The starting design is a nanobody (VHH) against an FHA domain-containing protein from Amycolatopsis orientalis. All structures here are predictions, and every verdict on binding is computed from them rather than measured. Residues are numbered sequentially along each chain, without an antibody numbering scheme.

Target sequence: MSDEGRSDPDPLAHTSRTVSAPVPRPSEEPQAAAPVIPRPGATLNIVRGPGIQEPVTIELTKDTTVVGRHPSSDVVLNDPTVSRHHIELRRSGGEVVITDLGSLNGTYVNRIPMDRRVLADGDMVWVGRYRLLFRSGE

Starting design: QVQLQESGGGLVQPGGSLRLSCAASGFTLGSYLTRWYRQAPGEEREFVAFIDKGGSRTNYADSVKGRFTISRDNGKNTLYLQMNSLKPEDTAVYFCVAFLGPFQNSWGQGTQVTVSS

In silico complex, binder last:
Amino acid sequence: MSDEGRSDPDPLAHTSRTVSAPVPRPSEEPQAAAPVIPRPGATLNIVRGPGIQEPVTIELTKDTTVVGRHPSSDVVLNDPTVSRHHIELRRSGGEVVITDLGSLNGTYVNRIPMDRRVLADGDMVWVGRYRLLFRSGE
Amino acid sequence: QVQLQESGGGLVQPGGSLRLSCAASGFTLGSYLTRWYRQAPGEEREFVAFIDKGGSRTNYADSVKGRFTISRDNGKNTLYLQMNSLKPEDTAVYFCVAFLGPFQNSWGQGTQVTVSS
């Protein structure tokens, strides 16, 4: 039983995105929730690591994203230098907070070891042999 | 020469208490991120407790919350782990670690804790 490491939490069928089509039409209209178009949000971009030939962009759409070697992680980095559950990224109040979950190799942001930090745009996160570029999307 | 030395392990009955020490030499412990880990026979090392450089932030593995307390005495350059209400599943070799830089972890040799009736 393999896990691709992420669920796709579509921001909800009954709250589907706005379709802006002012149309005299039959009763076929997507009844979208309020038309708040999500801005492109924060991303985590895998730019270096085992098996990485081109950058891999991961949108941080969940309140909490777990990164680790274990297949149940939201982002799976399958390498012995990565702990099963290595870091957590939590979205709160427009910020993204990274927390080390007790990893054996530690977590570094811009080459500085940390247990917890509010990420800033352009921060480079080291998880084992992987390098992850944080982009706030702002 | 950078060195960490754990002590204070031993045999204790369930419900008992132990206090582990991790004495650092060759570097200033409070200048680095430090943690306690443990390893039971046949298991991978697992995180136990963390204290930040300033000493104001701590975190614990769920399995030890409320029973274990991490602290540091910068004057003695020593990290401590107070372990209360010990259970047989706490039996392990306990290690302290300092993260001196990327891929530059300094580990102690470990101290055995055995919880058995």

The nanobody sits mainly on target loops. Its framework residues Tyr37, Arg45 and Phe47 cover the target's Gly102 to Leu104, while CDR1's Arg35 forms a salt bridge with target Asp100 and a hydrogen bond to the Ser103 backbone. Binder Leu33 and Phe50 lie against target Asp115, and binder Arg57 against target Arg116. CDR3 extends over the target's Asn105, Gly106, Tyr108, Trp126 and Gly128. Both chains have an asparagine at position 105.

## Step 1: L33S and N105Y

The predicted effect of L33S with N105Y is strongly negative. In the starting design, CDR1's Leu33 touches target Met114 and Asp115, and CDR3's Asn105 hydrogen-bonds to the backbone of target Leu104. The variant cannot be placed reliably, so its contacts are unknown, and either substitution could be responsible.

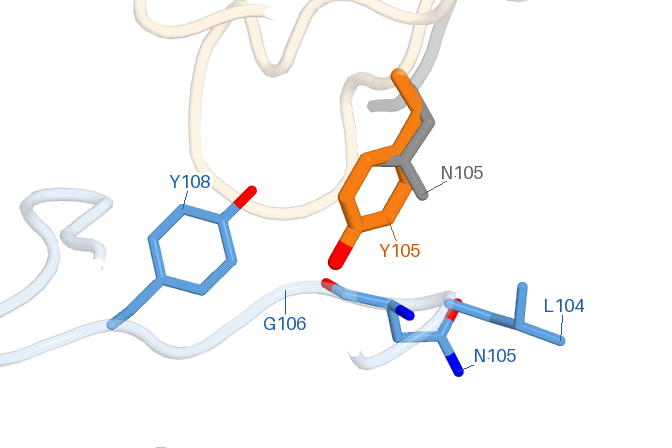
N105Y overlaid on the earlier pose near target Leu104, Asn105, Gly106 and Tyr108, with the old side chain gray, the new one orange and target residues blue. Each close-up shows one of several predicted models, with close polar atoms joined by dashes; only those that persist from model to model count as bonds in the text.

## Step 2: N105D

N105D alone is predicted to diminish binding sharply, and no dependable pose emerges. Aspartate is nearly the size of asparagine, but it is charged and its side chain cannot donate a hydrogen bond. That may make it a poor partner for the target backbone at Leu104.

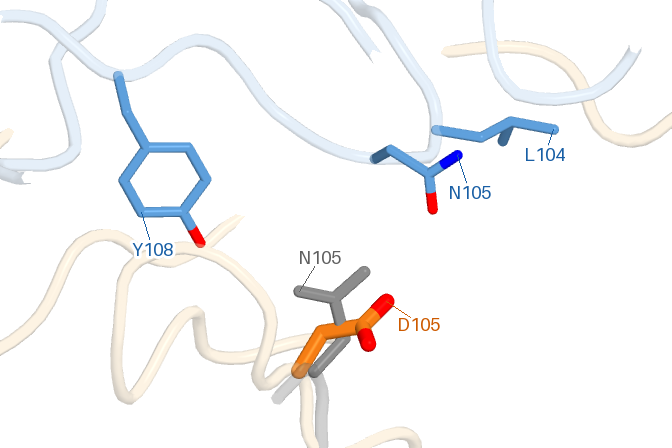
N105D overlaid on the earlier pose beside target Leu104, Asn105 and Tyr108.

## Step 3: F99Y

F99Y, in CDR3, scores level with the starting design, which remains the running best. Tyrosine keeps phenylalanine's contacts with target Asn105 and Gly106 and adds hydrogen bonds to the backbone of Ser103 and Leu104. However, binder Asn105 loses its own bond to Leu104, so the gain and loss may cancel.

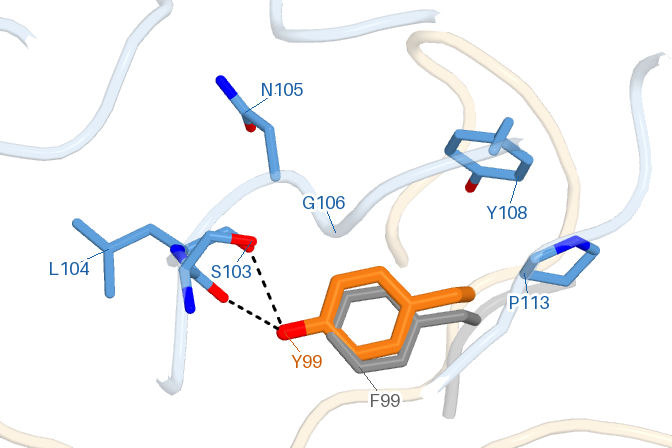
F99Y with target Ser103 through Gly106, Tyr108 and Pro113.

## Step 4: R35T and F50Y

Together, R35T and F50Y come out far behind in the prediction, with no trustworthy pose. Threonine is short and neutral, so it cannot reproduce Arg35's salt bridge to target Asp100. That looks more disruptive than adding a hydroxyl to CDR2's Phe50 beside target Asp115, but this step does not separate the two.

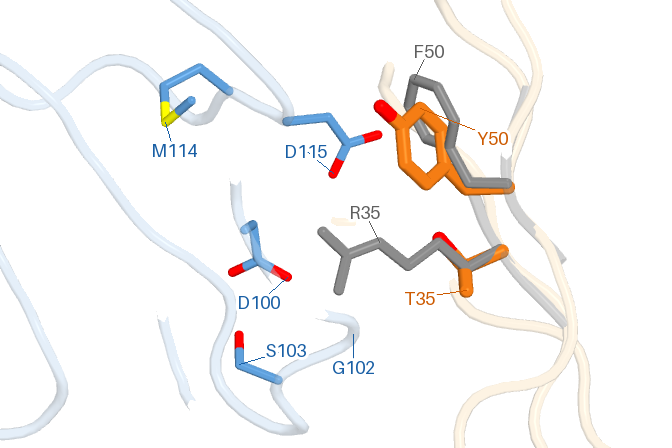
R35T and F50Y overlaid on the earlier pose near target Asp100, Gly102, Ser103, Met114 and Asp115.

## Step 5: L33M and R57S

L33M with R57S is expected to enhance affinity, and this variant becomes the running best. Met33 lies against target Pro113 and Met114, where leucine met Met114 and Asp115. Ser57, in CDR2, makes no lasting contact, whereas arginine held a positive charge close to target Arg116. Better nonpolar packing and relief of repulsion are both plausible causes.

Nearby, binder Phe99 gains contact with target Pro113, and binder Tyr37 loses its bond to the target's Gly102 backbone. Binder Asn105 trades its bond to Leu104 for bonds to target Tyr108 and the backbone of target Asn105.

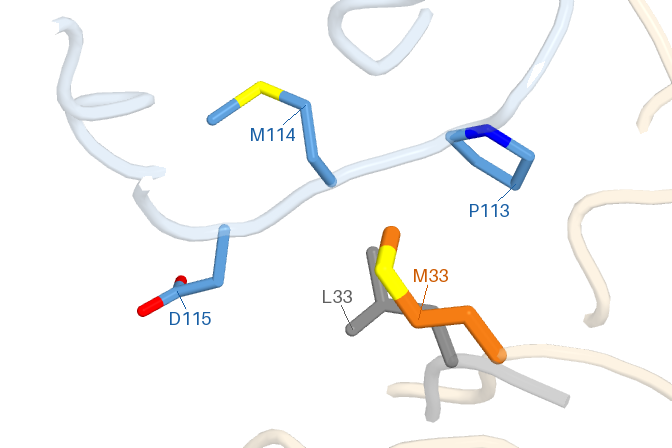
L33M beside target Pro113, Met114 and Asp115.

## Step 6: G101L and P102M

The CDR3 pair G101L and P102M scores below the running best. The backbone of Gly101 hydrogen-bonds to target Tyr108, which Leu101 only grazes. Met102 keeps proline's contacts with target Tyr108 and Trp126 and reaches Arg111, but binder Asn105 loses its bond to the target backbone. Added bulk or the loss of proline's rigidity may unsettle the loop.

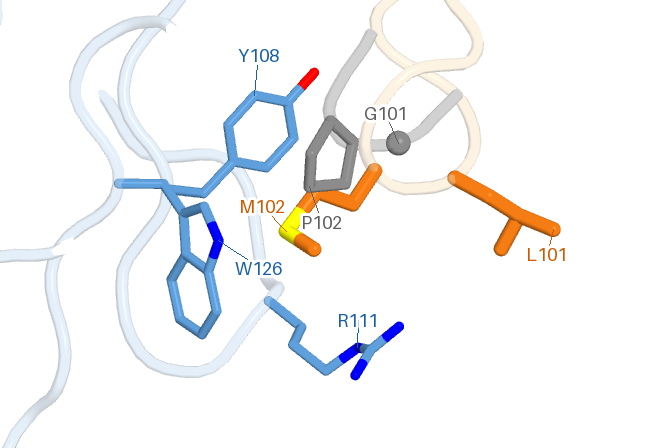
G101L and P102M with target Tyr108, Arg111 and Trp126.

## Step 7: F99G

F99G is expected to reduce affinity greatly and leaves the pose uncertain. Phe99 spans target Asn105, Gly106 and Pro113. Glycine removes that whole side chain and frees the backbone, probably costing CDR3 both packing and shape.

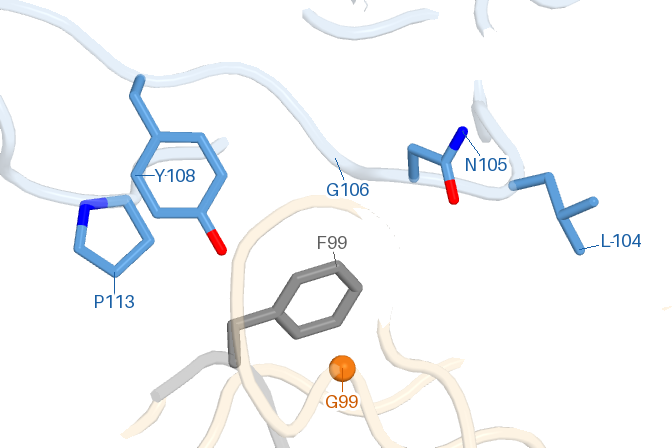
F99G near target Leu104, Asn105, Gly106, Tyr108 and Pro113.

## Step 8: P102A

For P102A, the predicted effect is negative. Alanine still touches target Trp126, but a backbone hydrogen bond replaces proline's packing against Tyr108. Binder Asn105 again loses its bond to the target backbone. This also happens in the Met102 variant, suggesting that proline helps hold the loop in register.

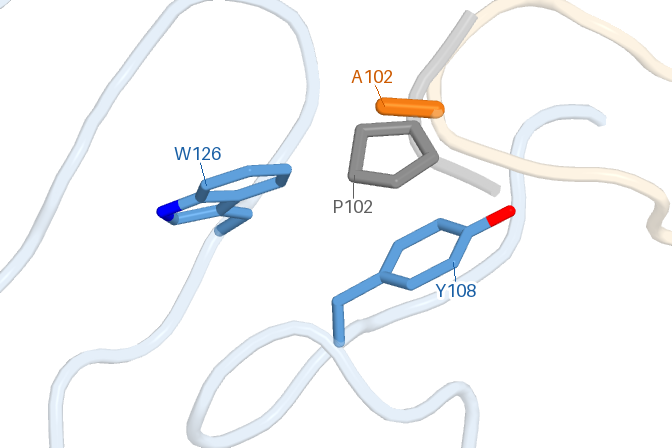
P102A beside target Tyr108 and Trp126.

## Step 9: F103T

F103T comes out behind in the prediction. In the running best, this CDR3 phenylalanine covers target Thr81, Gly128 and Arg129, and the smaller threonine reaches only the first two. Binder Phe99 also leaves target Pro113, while binder Asn105 exchanges its bonds for ones to the target's Leu104 backbone and Asn105 side chain. The broad ring seems to provide coverage and steady its neighbours.

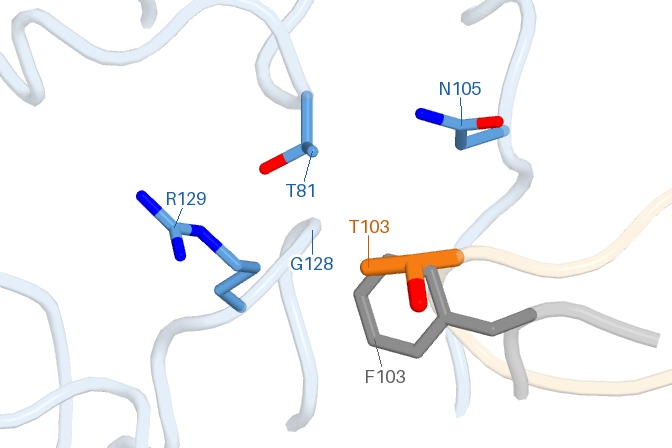
F103T with target Thr81, Asn105, Gly128 and Arg129.

## Step 10: R35S and F99M

Combining R35S and F99M is predicted to diminish binding severely, and the variant finds no convincing placement. Serine cannot supply the salt bridges that Arg35 now makes with target Asp100 and Asp115, and methionine replaces the flat ring at 99 with a flexible chain. Either loss could account for the result.

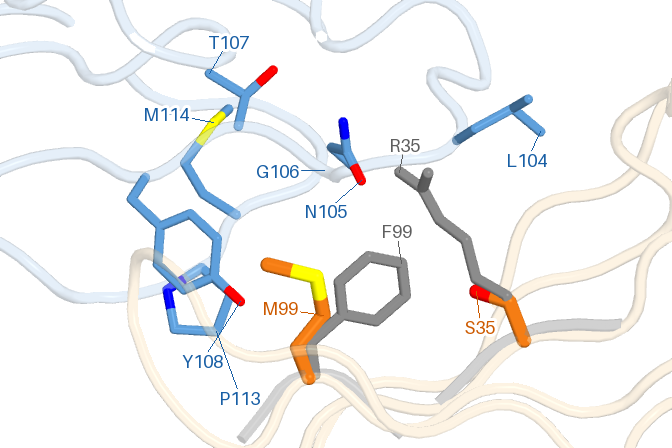
F99M and R35S overlaid on the earlier pose near target Leu104 through Tyr108, Pro113 and Met114.

## Step 11: S56G

S56G leaves predicted binding essentially unchanged and is not kept. The pose shifts, but neither serine nor glycine at this CDR2 position makes a persistent contact with the target.

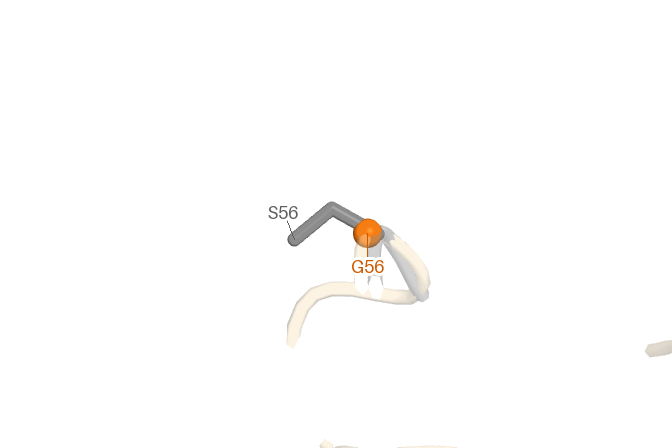
S56G, with the old binder overlaid on the new pose and no target residue close enough to draw.

## Step 12: F50E

F50E is expected to reduce affinity. Glutamate touches target Asp115 as phenylalanine does, but brings one negative charge up to another. The likely repulsion appears to outweigh a new contact between the two chains' Asn105 residues.

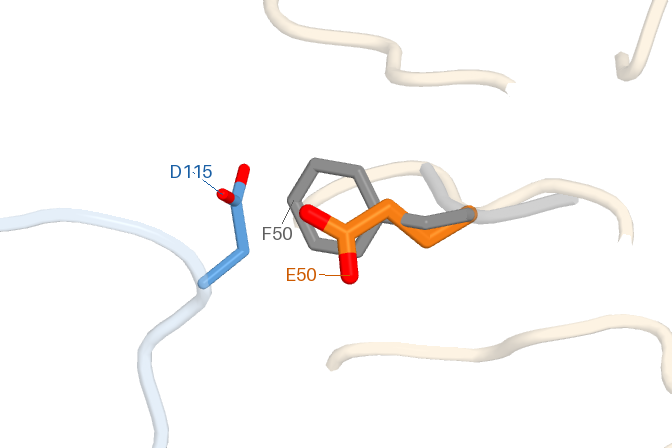
F50E beside target Asp115.

## Step 13: N105F

N105F scores far below the running best. Phenylalanine touches target Asn105 but cannot make asparagine's hydrogen bonds to that residue's backbone or to Tyr108. Binder Phe103 gains contact with target Asn105, while binder Met33 and Phe99 lose target Met114 and Pro113, respectively. With the aspartate and tyrosine variants, this suggests a need for a compact, neutral hydrogen-bonding group.

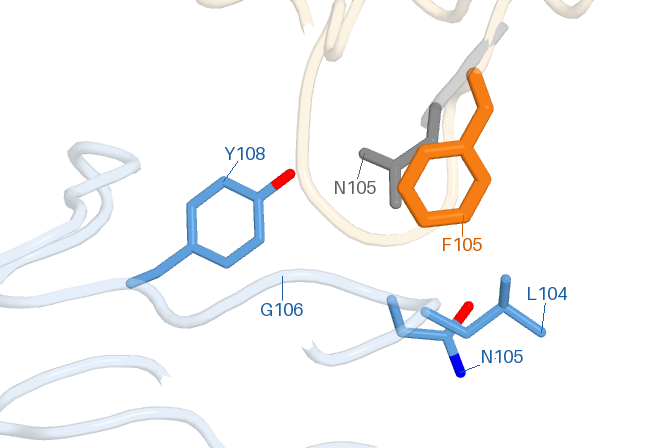
N105F with target Leu104, Asn105, Gly106 and Tyr108.

## Step 14: F50Y

On its own, F50Y has a neutral predicted effect and is not carried forward. Either ring rests against target Asp115, and the hydroxyl adds no bond. This points to R35T as the likelier cause of the drop in step 4, although the background differs.

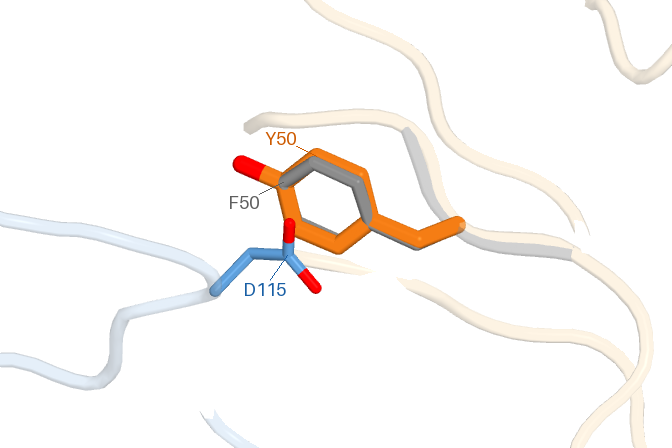
F50Y beside target Asp115, with the old binder overlaid on the new pose.

## Step 15: F99P

F99P falls far behind in the prediction and yields no reliable pose. Proline probably cannot cover target Asn105, Gly106 and Pro113 as phenylalanine does, and it constrains the CDR3 backbone. Of the replacements tried here, only the aromatic tyrosine holds level.

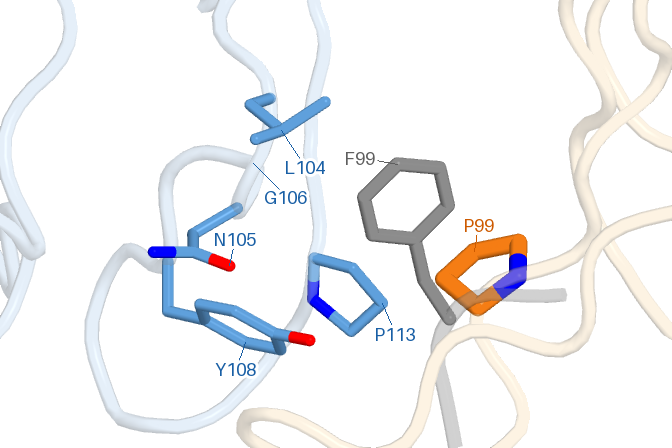
F99P near target Leu104, Asn105, Gly106, Tyr108 and Pro113.

## Step 16: N59R

N59R is predicted to boost binding and joins the running best. CDR2's Asn59 only brushes target Asp115, whereas arginine lies against it, forms a salt bridge with it and hydrogen-bonds to the backbone of target Asp100. Binder Tyr37 also regains its bond to the target's Gly102 backbone. A long, positive side chain appears well suited to this acidic patch.

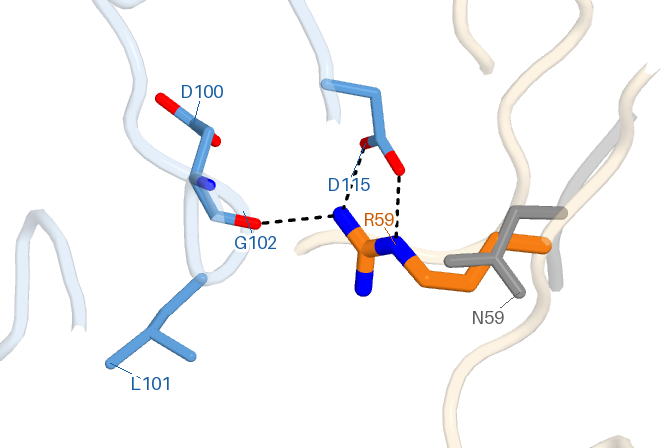
N59R with target Asp100, Leu101, Gly102 and Asp115.

## Step 17: F50N

The predicted effect of F50N is positive, making this the running best. Asparagine keeps the contact with target Asp115, and binder Arg35 loses its bond to the target's Ser103 backbone, so the contacts do not explain the gain. A small, neutral polar group may suit the charged surroundings better than a ring, without glutamate's repulsion.

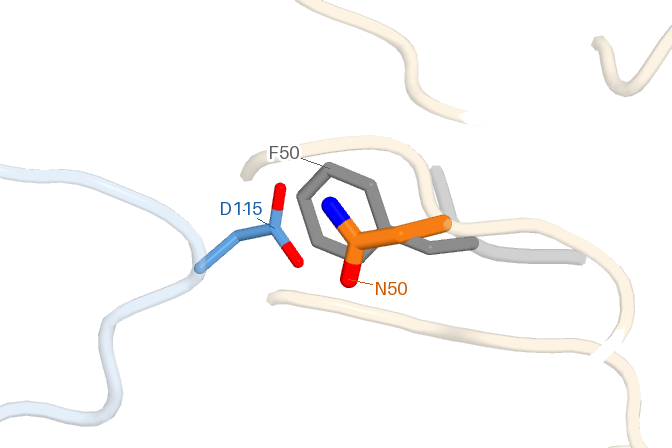
F50N beside target Asp115.

## Step 18: G101A

G101A scores on a par with the running best and is not adopted. The backbone hydrogen bond to target Tyr108 survives. A methyl group seems to fit, whereas the variant carrying leucine here together with Met102 loses that bond.

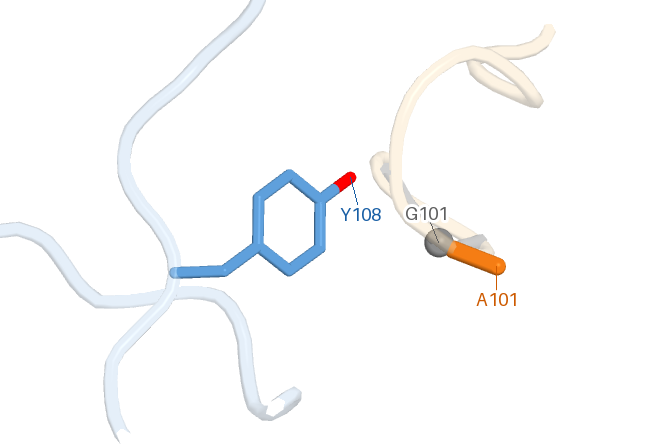
G101A beside target Tyr108, with the old binder overlaid on the new pose.

## The resulting design

The best design overall comes from step 17 and carries L33M, F50N, R57S and N59R. It scores far above the starting design, and its interface is predicted with confidence.

Final design: QVQLQESGGGLVQPGGSLRLSCAASGFTLGSYMTRWYRQAPGEEREFVANIDKGGSSTRYADSVKGRFTISRDNGKNTLYLQMNSLKPEDTAVYFCVAFLGPFQNSWGQGTQVTVSS

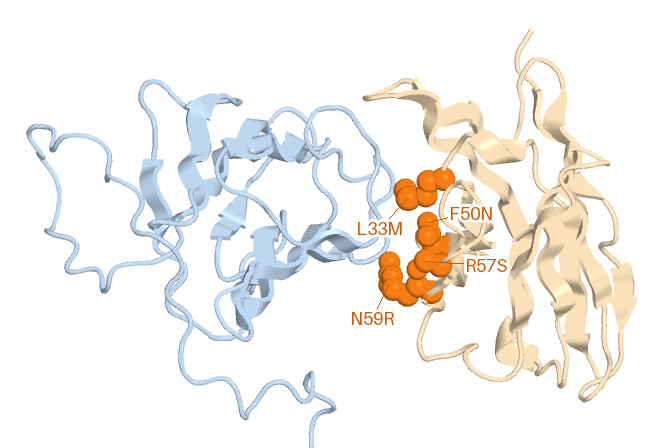
The whole final complex, with the target pale blue, the binder pale orange and the side chains changed by L33M, F50N, R57S and N59R as orange spheres.

## What this target wants

The predictions favor positive charge facing the target's Asp100 and Asp115, supplied by binder Arg35 and Arg59, with a small neutral residue such as asparagine at binder position 50. Methionine at 33, against target Pro113 to Asp115, and serine at 57 are favored as a pair. Framework residues Tyr37, Arg45, Phe47 and Trp107 cover target Gly102 to Leu104, though none is tested by substitution.

In CDR3, the predictions favor an aromatic ring at 99 over target Gly106 and Pro113, glycine or alanine at 101, and proline at 102 against target Tyr108 and Trp126. They also favor phenylalanine at 103 over target Thr81, Gly128 and Arg129, and asparagine at 105 to bond with target Tyr108 and the Asn105 backbone.

They argue against an acid at binder position 50 or 105, a bulky ring at 105, and removal of the rings at 99, 102 or 103. Shortening Arg35 and placing positive charge beside target Arg116 also look unfavorable, though both judgments rest on paired substitutions.